The surface this binder covers is a long, helical face of FliE, a flagellar hook-basal body protein from Clostridia. It is largely hydrophobic, with charged side chains scattered along it, and a 67-residue minibinder lays two helices against it.

Target sequence: MTITPINTTEILNSVLKSQNVEKESENFIPFEDMLKEAVQNVTETDASVQVDAIKIATGDTDALHALTIDMAKADLAIQTLVQVRNKALEAYNEIMRITL

Starting binder: QLLLILRRRRRRFRRLLKILRKSKKIFKKLKEKIKDDGDDDDDDVAAIVESIISIFSEAEEIAAAKL

Every structure and outcome here comes from a prediction model, with nothing measured in a lab. Each trial alters the template, meaning the best design so far. Swaps are always in the binder, and the residues they touch belong to the target.

Trial 1 changes arginine 8 to alanine, arginine 9 to lysine, aspartate 42 to serine and valine 45 to leucine. Binder Arg9 forms a salt bridge with target Asp46 and rests on Met71, which binder Arg8 grazes; the other two have no steady partner. Predicted binding is reduced. The new lysine keeps the bridge and hydrogen-bonds to Gln50, and the leucine reaches Tyr92, but the binder shifts position. No single swap can be blamed.

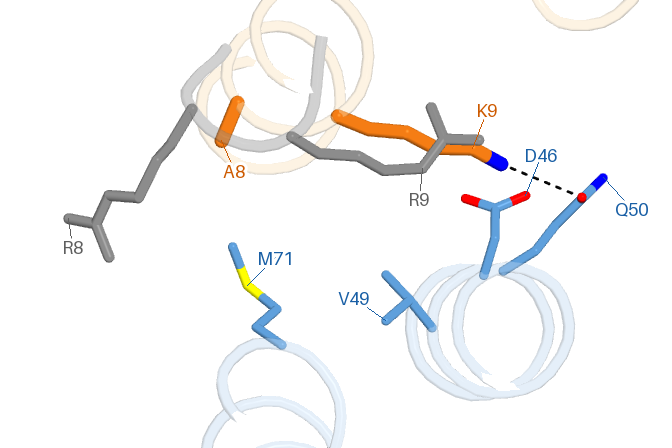
Arginine 9 to lysine and arginine 8 to alanine, with old side chains gray, new ones orange, and target Asp46, Gln50 and Met71 blue. Dashes in these pictures mark polar contacts in a single prediction; a bond that most other predictions lack is treated as absent in the text.

Trial 2 swaps arginine 9 to phenylalanine, aspartate 41 to glutamine, aspartate 42 to tyrosine and phenylalanine 56 to isoleucine. The arginine pairs with Asp46, binder Phe56 lies against Leu35 and Arg85, and neither aspartate holds the target. Computed binding drops sharply, and the binder cannot be reliably placed. Losing a charge pair and an aromatic contact together may be responsible.

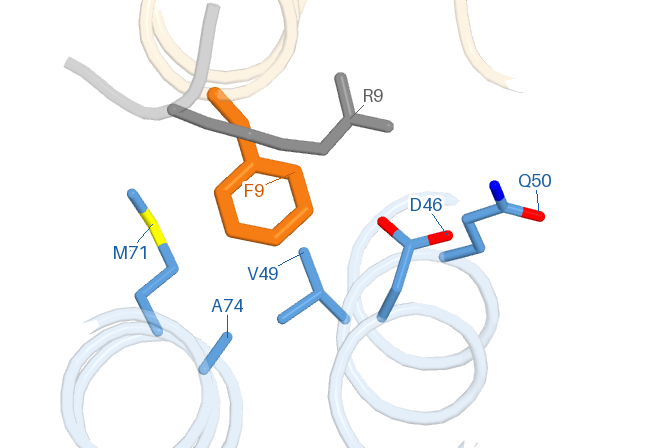
Arginine 9 to phenylalanine, near target Asp46 and Met71.

Trial 3 takes isoleucine 5 to valine, phenylalanine 27 to tyrosine, aspartate 41 to glutamate and isoleucine 55 to threonine. Binder Ile5 touches Leu67 and Met71, binder Phe27 covers Ala88, Leu89 and Tyr92, and binder Ile55 meets Glu32, Leu35 and Lys36; the aspartate is free. Predicted binding is much weaker. The valine keeps both partners, but the tyrosine retains only Ala88, hydrogen-bonding to its backbone, and the threonine loses Glu32. Hydroxyl groups probably suit these packing sites poorly.

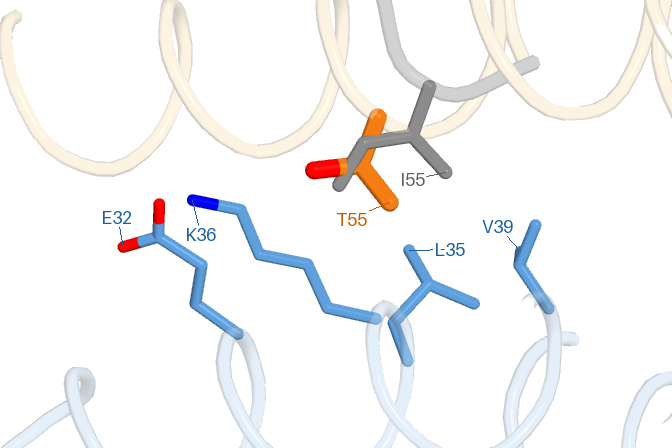
Isoleucine 55 to threonine, beside target Glu32, Leu35 and Lys36.

Trial 4 combines isoleucine 5 to histidine, phenylalanine 27 to isoleucine, leucine 30 to alanine and lysine 66 to arginine. The first two sit on the patches just described, the leucine touches Tyr92 and Met96, and the lysine pairs with Asp46. Computed binding goes far down, leaving no dependable arrangement. Disturbing three hydrophobic contacts is a plausible cause.

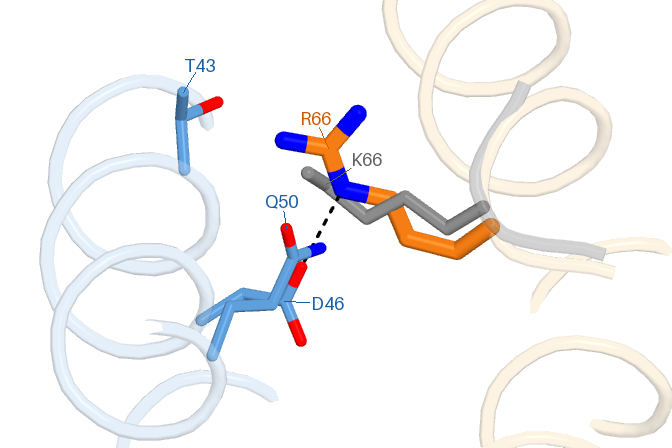
Lysine 66 to arginine, near target Thr43, Asp46 and Gln50.

Trial 5 makes one swap, lysine 66 to arginine, where the lysine both leans on Asp46 and forms a salt bridge with it. Predicted binding is improved, and this becomes the template. Arginine keeps the bridge without adding a partner, so the contacts alone don't explain the gain, though its flat guanidinium group may meet the carboxylate more favorably. Trial 4's loss therefore probably came from the other swaps.

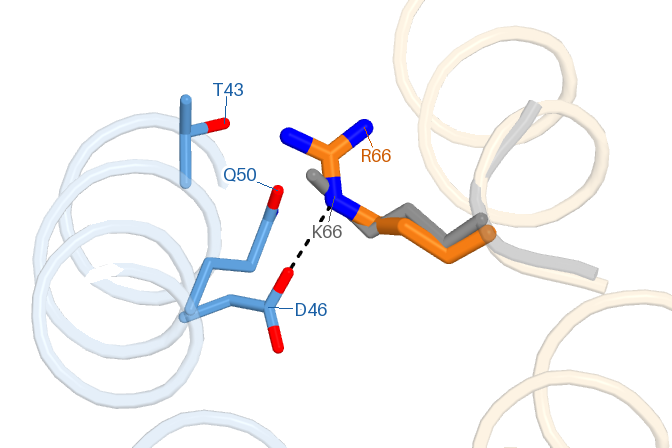
Lysine 66 to arginine, with target Thr43, Asp46 and Gln50.

Trial 6 changes phenylalanine 13 to valine, isoleucine 19 to threonine, isoleucine 26 to threonine and phenylalanine 27 to tryptophan. Binder Phe13 nestles among Val42, Asp46 and Ile78, while the others line the target helix from Val82 to Tyr92. Predicted binding is greatly reduced, with no trustworthy placement. Shrinking three hydrophobic side chains while enlarging a fourth likely spoils the first helix's fit.

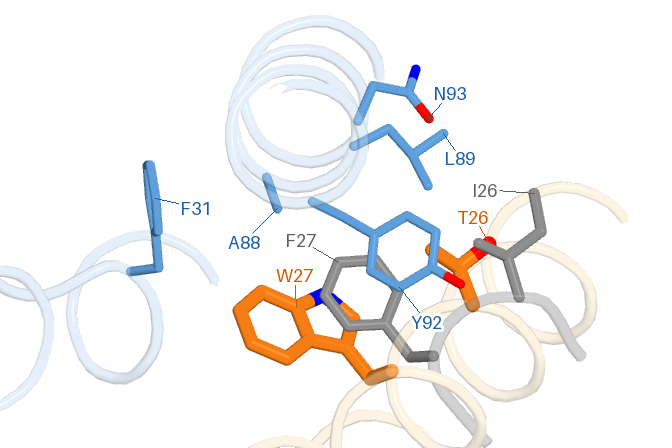
Phenylalanine 27 to tryptophan and isoleucine 26 to threonine, by target Ala88, Leu89 and Tyr92.

Trial 7 swaps aspartate 44 to glutamate, at a second-helix position with no lasting target contact. Predicted binding is essentially unchanged, and the template stays. The glutamate keeps the charge and also finds no partner, which presumably explains the result.

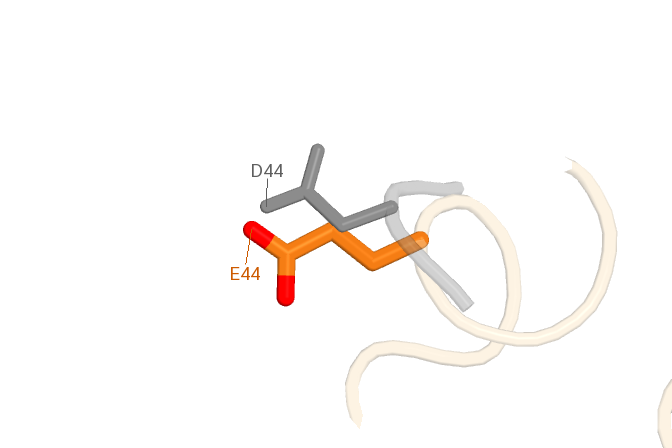
Aspartate 44 to glutamate, with no target residue nearby.

Trial 8 takes arginine 9 to lysine, lysine 22 to tyrosine, phenylalanine 27 to tyrosine and valine 45 to histidine. In that order, the originals bridge to Asp46, brush Arg85, cover the Leu89 patch and touch nothing steadily. Computed binding falls steeply, and the new contacts are too uncertain to read. The swaps at 9 and 27 both appeared in earlier losses, making them suspects, though neither is tested alone.

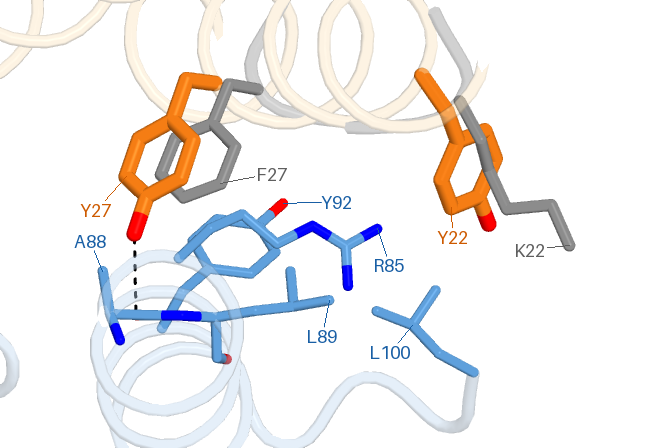
Phenylalanine 27 to tyrosine and lysine 22 to tyrosine, near target Arg85, Leu89 and Tyr92.

Trial 9 changes arginine 12 to glutamine, replacing the salt-bridge partner of target Asp75. Predicted binding is weaker. Glutamine hydrogen-bonds to Asp75 and touches Ile78, and some packing appears elsewhere, but a neutral amide apparently cannot replace a positive charge opposite this acid.

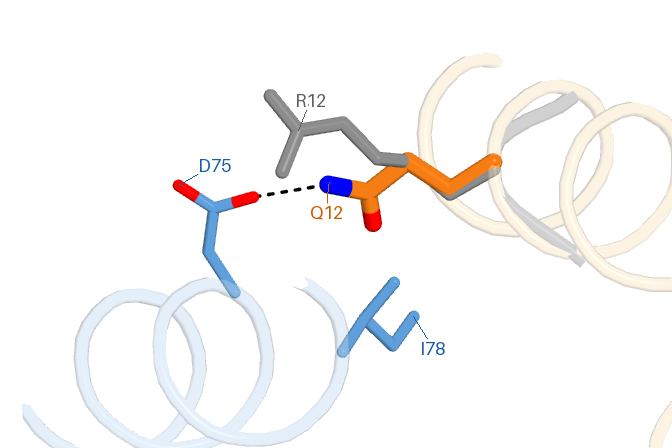
Arginine 12 to glutamine, beside target Asp75 and Ile78.

Trial 10 swaps phenylalanine 13 to tryptophan, serine 23 to threonine, lysine 33 to valine and valine 45 to lysine. The phenylalanine spans Val42, Asp46 and Ile78, the serine hydrogen-bonds to Arg85, binder Lys33 lies on Met96, and binder Val45 is unengaged. Predicted binding is far weaker. Tryptophan gains a hydrogen bond to Asp46 but loses Ile78, and position 33 lets go of Met96. Threonine keeps its bond, and the new lysine only skims Tyr92. The lost packing may outweigh the added bond.

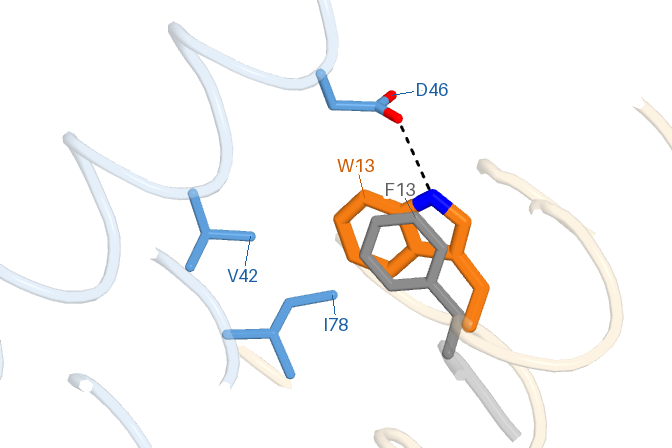
Phenylalanine 13 to tryptophan, among target Val42, Asp46 and Ile78.

Trial 11 alters the second helix: aspartate 41 to tryptophan, aspartate 42 to leucine, valine 45 to phenylalanine and serine 51 to lysine. Binder Asp42 grazes Thr9, but only the serine has a firm contact, hydrogen-bonding to Glu32. Computed binding goes down heavily. With no credible placement the cause is unclear, though four bulkier side chains could crowd the interface.

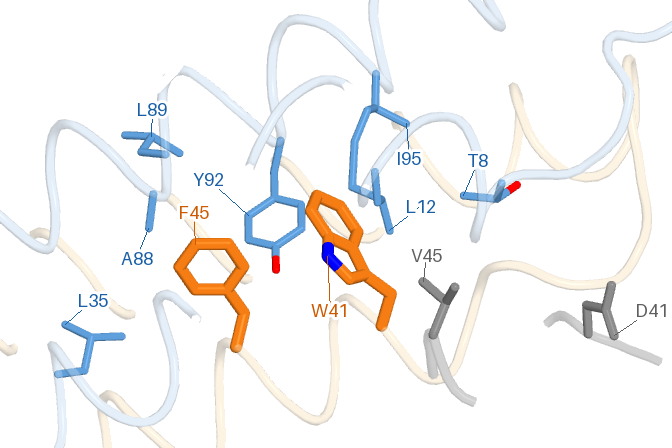
Valine 45 to phenylalanine and aspartate 41 to tryptophan, overlaid on the template's pose near target Leu12, Tyr92 and Ile95.

Trial 12 combines isoleucine 19 to glutamine, serine 23 to threonine, serine 51 to asparagine and leucine 67 to isoleucine. Binder Ile19 touches Val82 and Arg85, the serines bond to Arg85 and Glu32, and the terminal leucine is free. Predicted binding is about the same, so the swaps are not kept. Both hydrogen bonds survive, and position 19 loses Val82 while the threonine gains Leu89. Small gains and losses seem to cancel.

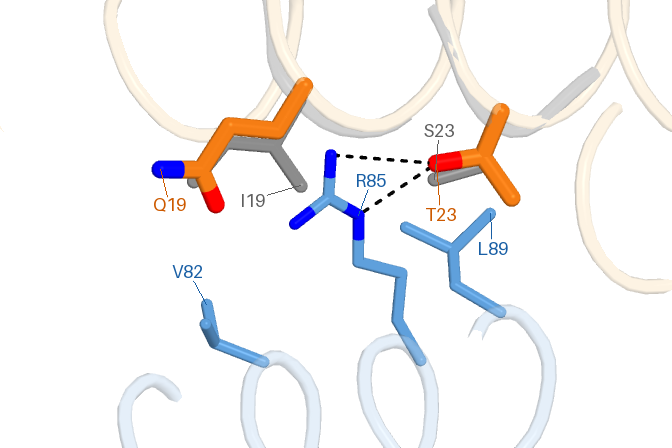
Isoleucine 19 to glutamine and serine 23 to threonine, along target Val82, Arg85 and Leu89.

Trial 13 changes leucine 6 to methionine, leucine 20 to methionine, aspartate 44 to glutamate and valine 45 to leucine. Binder Leu6 just reaches Ala53, and the rest have no steady partner. Predicted binding is stronger, and all four swaps enter the template. The methionines settle on Ala53 and Arg85 respectively, and the new leucine brushes Tyr92. Longer, flexible side chains plausibly extend the packing while leaving the main contacts intact. None can claim sole credit, although the glutamate made no clear difference alone.

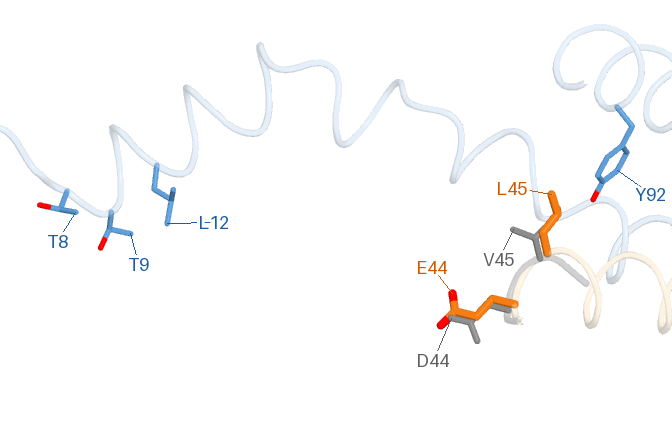
Valine 45 to leucine and aspartate 44 to glutamate, near target Thr9, Leu12 and Tyr92.

Trial 14 takes leucine 16 to tryptophan, serine 23 to tyrosine, aspartate 37 to tryptophan and glutamate 58 to phenylalanine. The leucine sits against Ile78 and Leu81, the serine bonds to Arg85, the aspartate skims Leu100, and the glutamate rests on Val39. Predicted binding is sharply reduced, and the binder's position becomes uncertain. Large rings probably overfill sites that fit smaller residues.

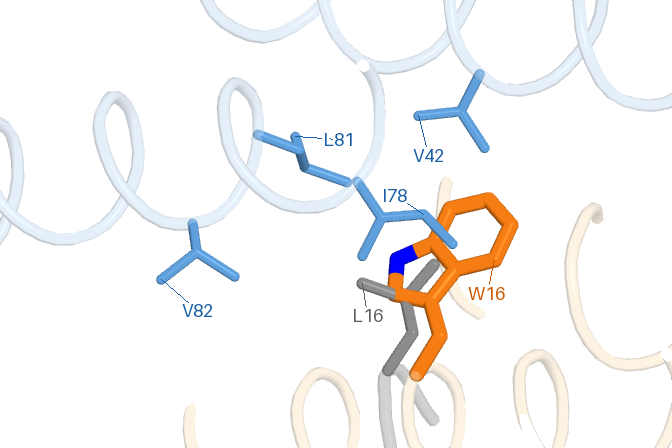
Leucine 16 to tryptophan, beside target Ile78, Leu81 and Val82.

Trial 15 swaps glutamate 50 to serine, at a position with no steady hold on the target. Computed binding stays roughly level, and the template is retained. Serine is equally unengaged, suggesting that this charge matters little to the interface.

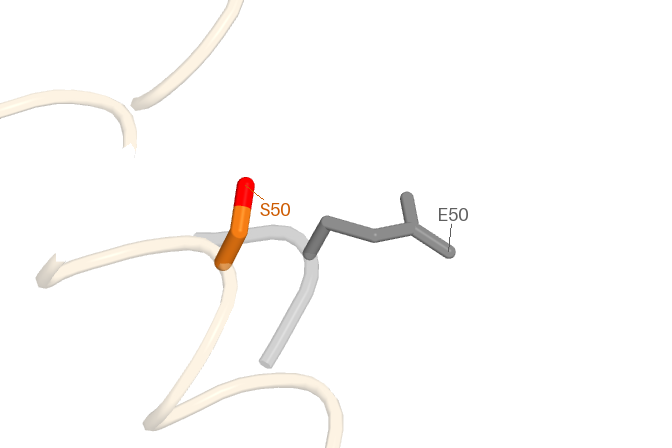
Glutamate 50 to serine, with no target residue close enough to show.

Trial 16 changes arginine 9 to isoleucine, replacing the side chain that links target Asp46 and Met71. Computed binding goes down. Isoleucine touches Met71, Ala74 and Asp75, but the salt bridge is gone, and the start of the helix loses contact with Ala53 and Leu67. Local hydrophobic packing seems a poor trade for arginine's reach and charge.

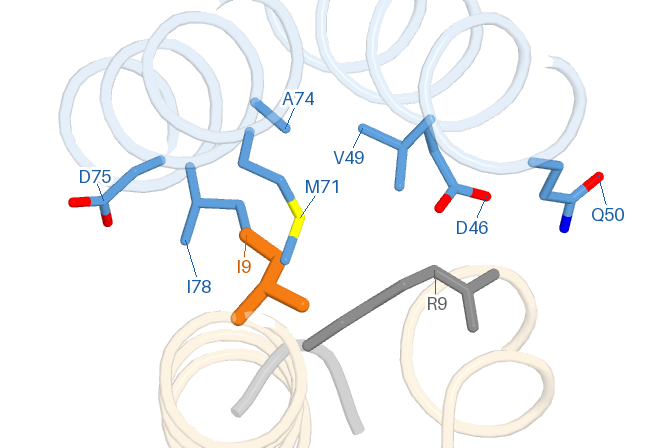
Arginine 9 to isoleucine, among target Asp46, Met71, Ala74 and Asp75.

Trial 17 combines arginine 9 to lysine, leucine 16 to glycine, phenylalanine 27 to serine and aspartate 37 to glutamate. The originals meet Asp46, the Leu81 patch, the Leu89 patch and, faintly, Leu100. Predicted binding is much weaker, and no reliable complex emerges. Stripping two large hydrophobic side chains likely hurts, and glycine may also loosen the helix.

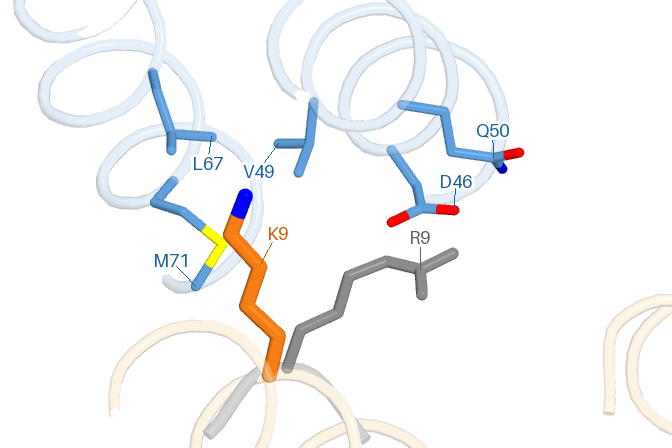
Arginine 9 to lysine, overlaid on the template's pose near target Asp46, Gln50 and Met71.

Trial 18 swaps isoleucine 5 to phenylalanine, where the isoleucine lies on Leu67 and Met71. Predicted binding is effectively unchanged, and the swap is not carried forward. The ring keeps the same partners, so this end of the interface appears to accept extra bulk without rewarding it.

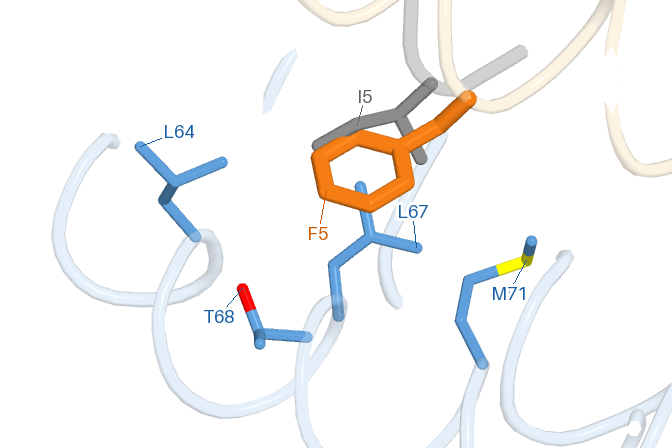
Isoleucine 5 to phenylalanine, against target Leu67 and Met71.

Trial 19 takes glutamine 1 to phenylalanine, leucine 2 to alanine, arginine 9 to tryptophan and arginine 12 to histidine. The glutamine grazes Leu64, the leucine covers Ala53 and Ile56, and the arginines pair with Asp46 and Asp75. Computed binding falls a long way. Positions 1 and 2 now hold nothing steadily, tryptophan lies on Val49, Met71 and Ala74, and histidine hydrogen-bonds to Asp75. Losing both salt bridges probably contributes, as trials 9 and 16 suggest.

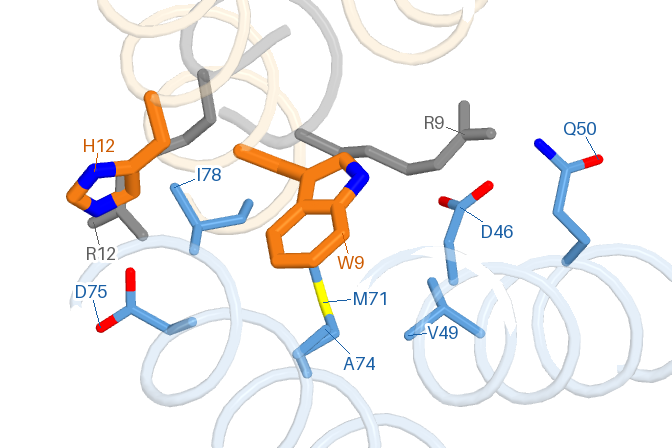
Arginine 9 to tryptophan and arginine 12 to histidine, near target Asp46, Met71 and Asp75.

The best design is the one from trial 13, with much stronger predicted binding than the start. This binder carries Met6, Met20, Glu44 and Leu45, plus Arg66 from trial 5.

Final binder: QLLLIMRRRRRRFRRLLKIMRKSKKIFKKLKEKIKDDGDDDDDELAAIVESIISIFSEAEEIAAARL

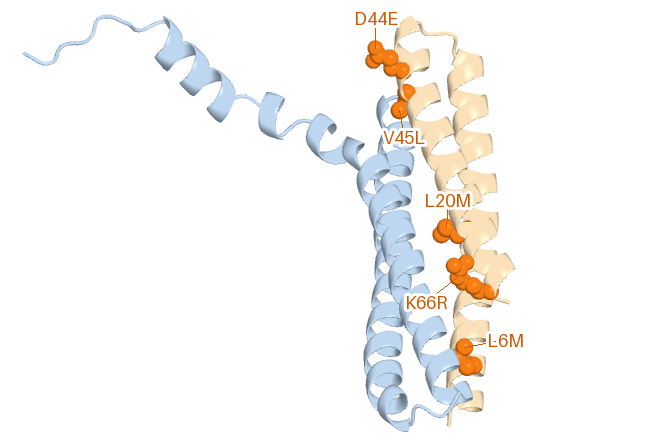
The final complex, with the target pale blue, the binder pale orange and side chains that differ from the start as orange spheres.

Against this face of FliE, the predictions favor arginines opposite the aspartates: binder Arg9 and Arg66 at target Asp46, and binder Arg12 at target Asp75. Single swaps support each, making this the firmest lesson.

They also favor a hydrophobic stripe of binder Leu2, Phe13, Leu16, Ile26, Phe27 and Leu30, backed by Ile55 and Phe56 on its second helix, though that evidence comes from grouped swaps. Binder position 5 accepts isoleucine or phenylalanine, and positions 23 and 51 accommodate small polar residues that hydrogen-bond to target Arg85 and Glu32. Methionines at 6 and 20 may add useful packing. For strong predicted binding, avoid neutralizing the bridging arginines, shrinking the stripe or making it broadly polar, and adding several large rings at once.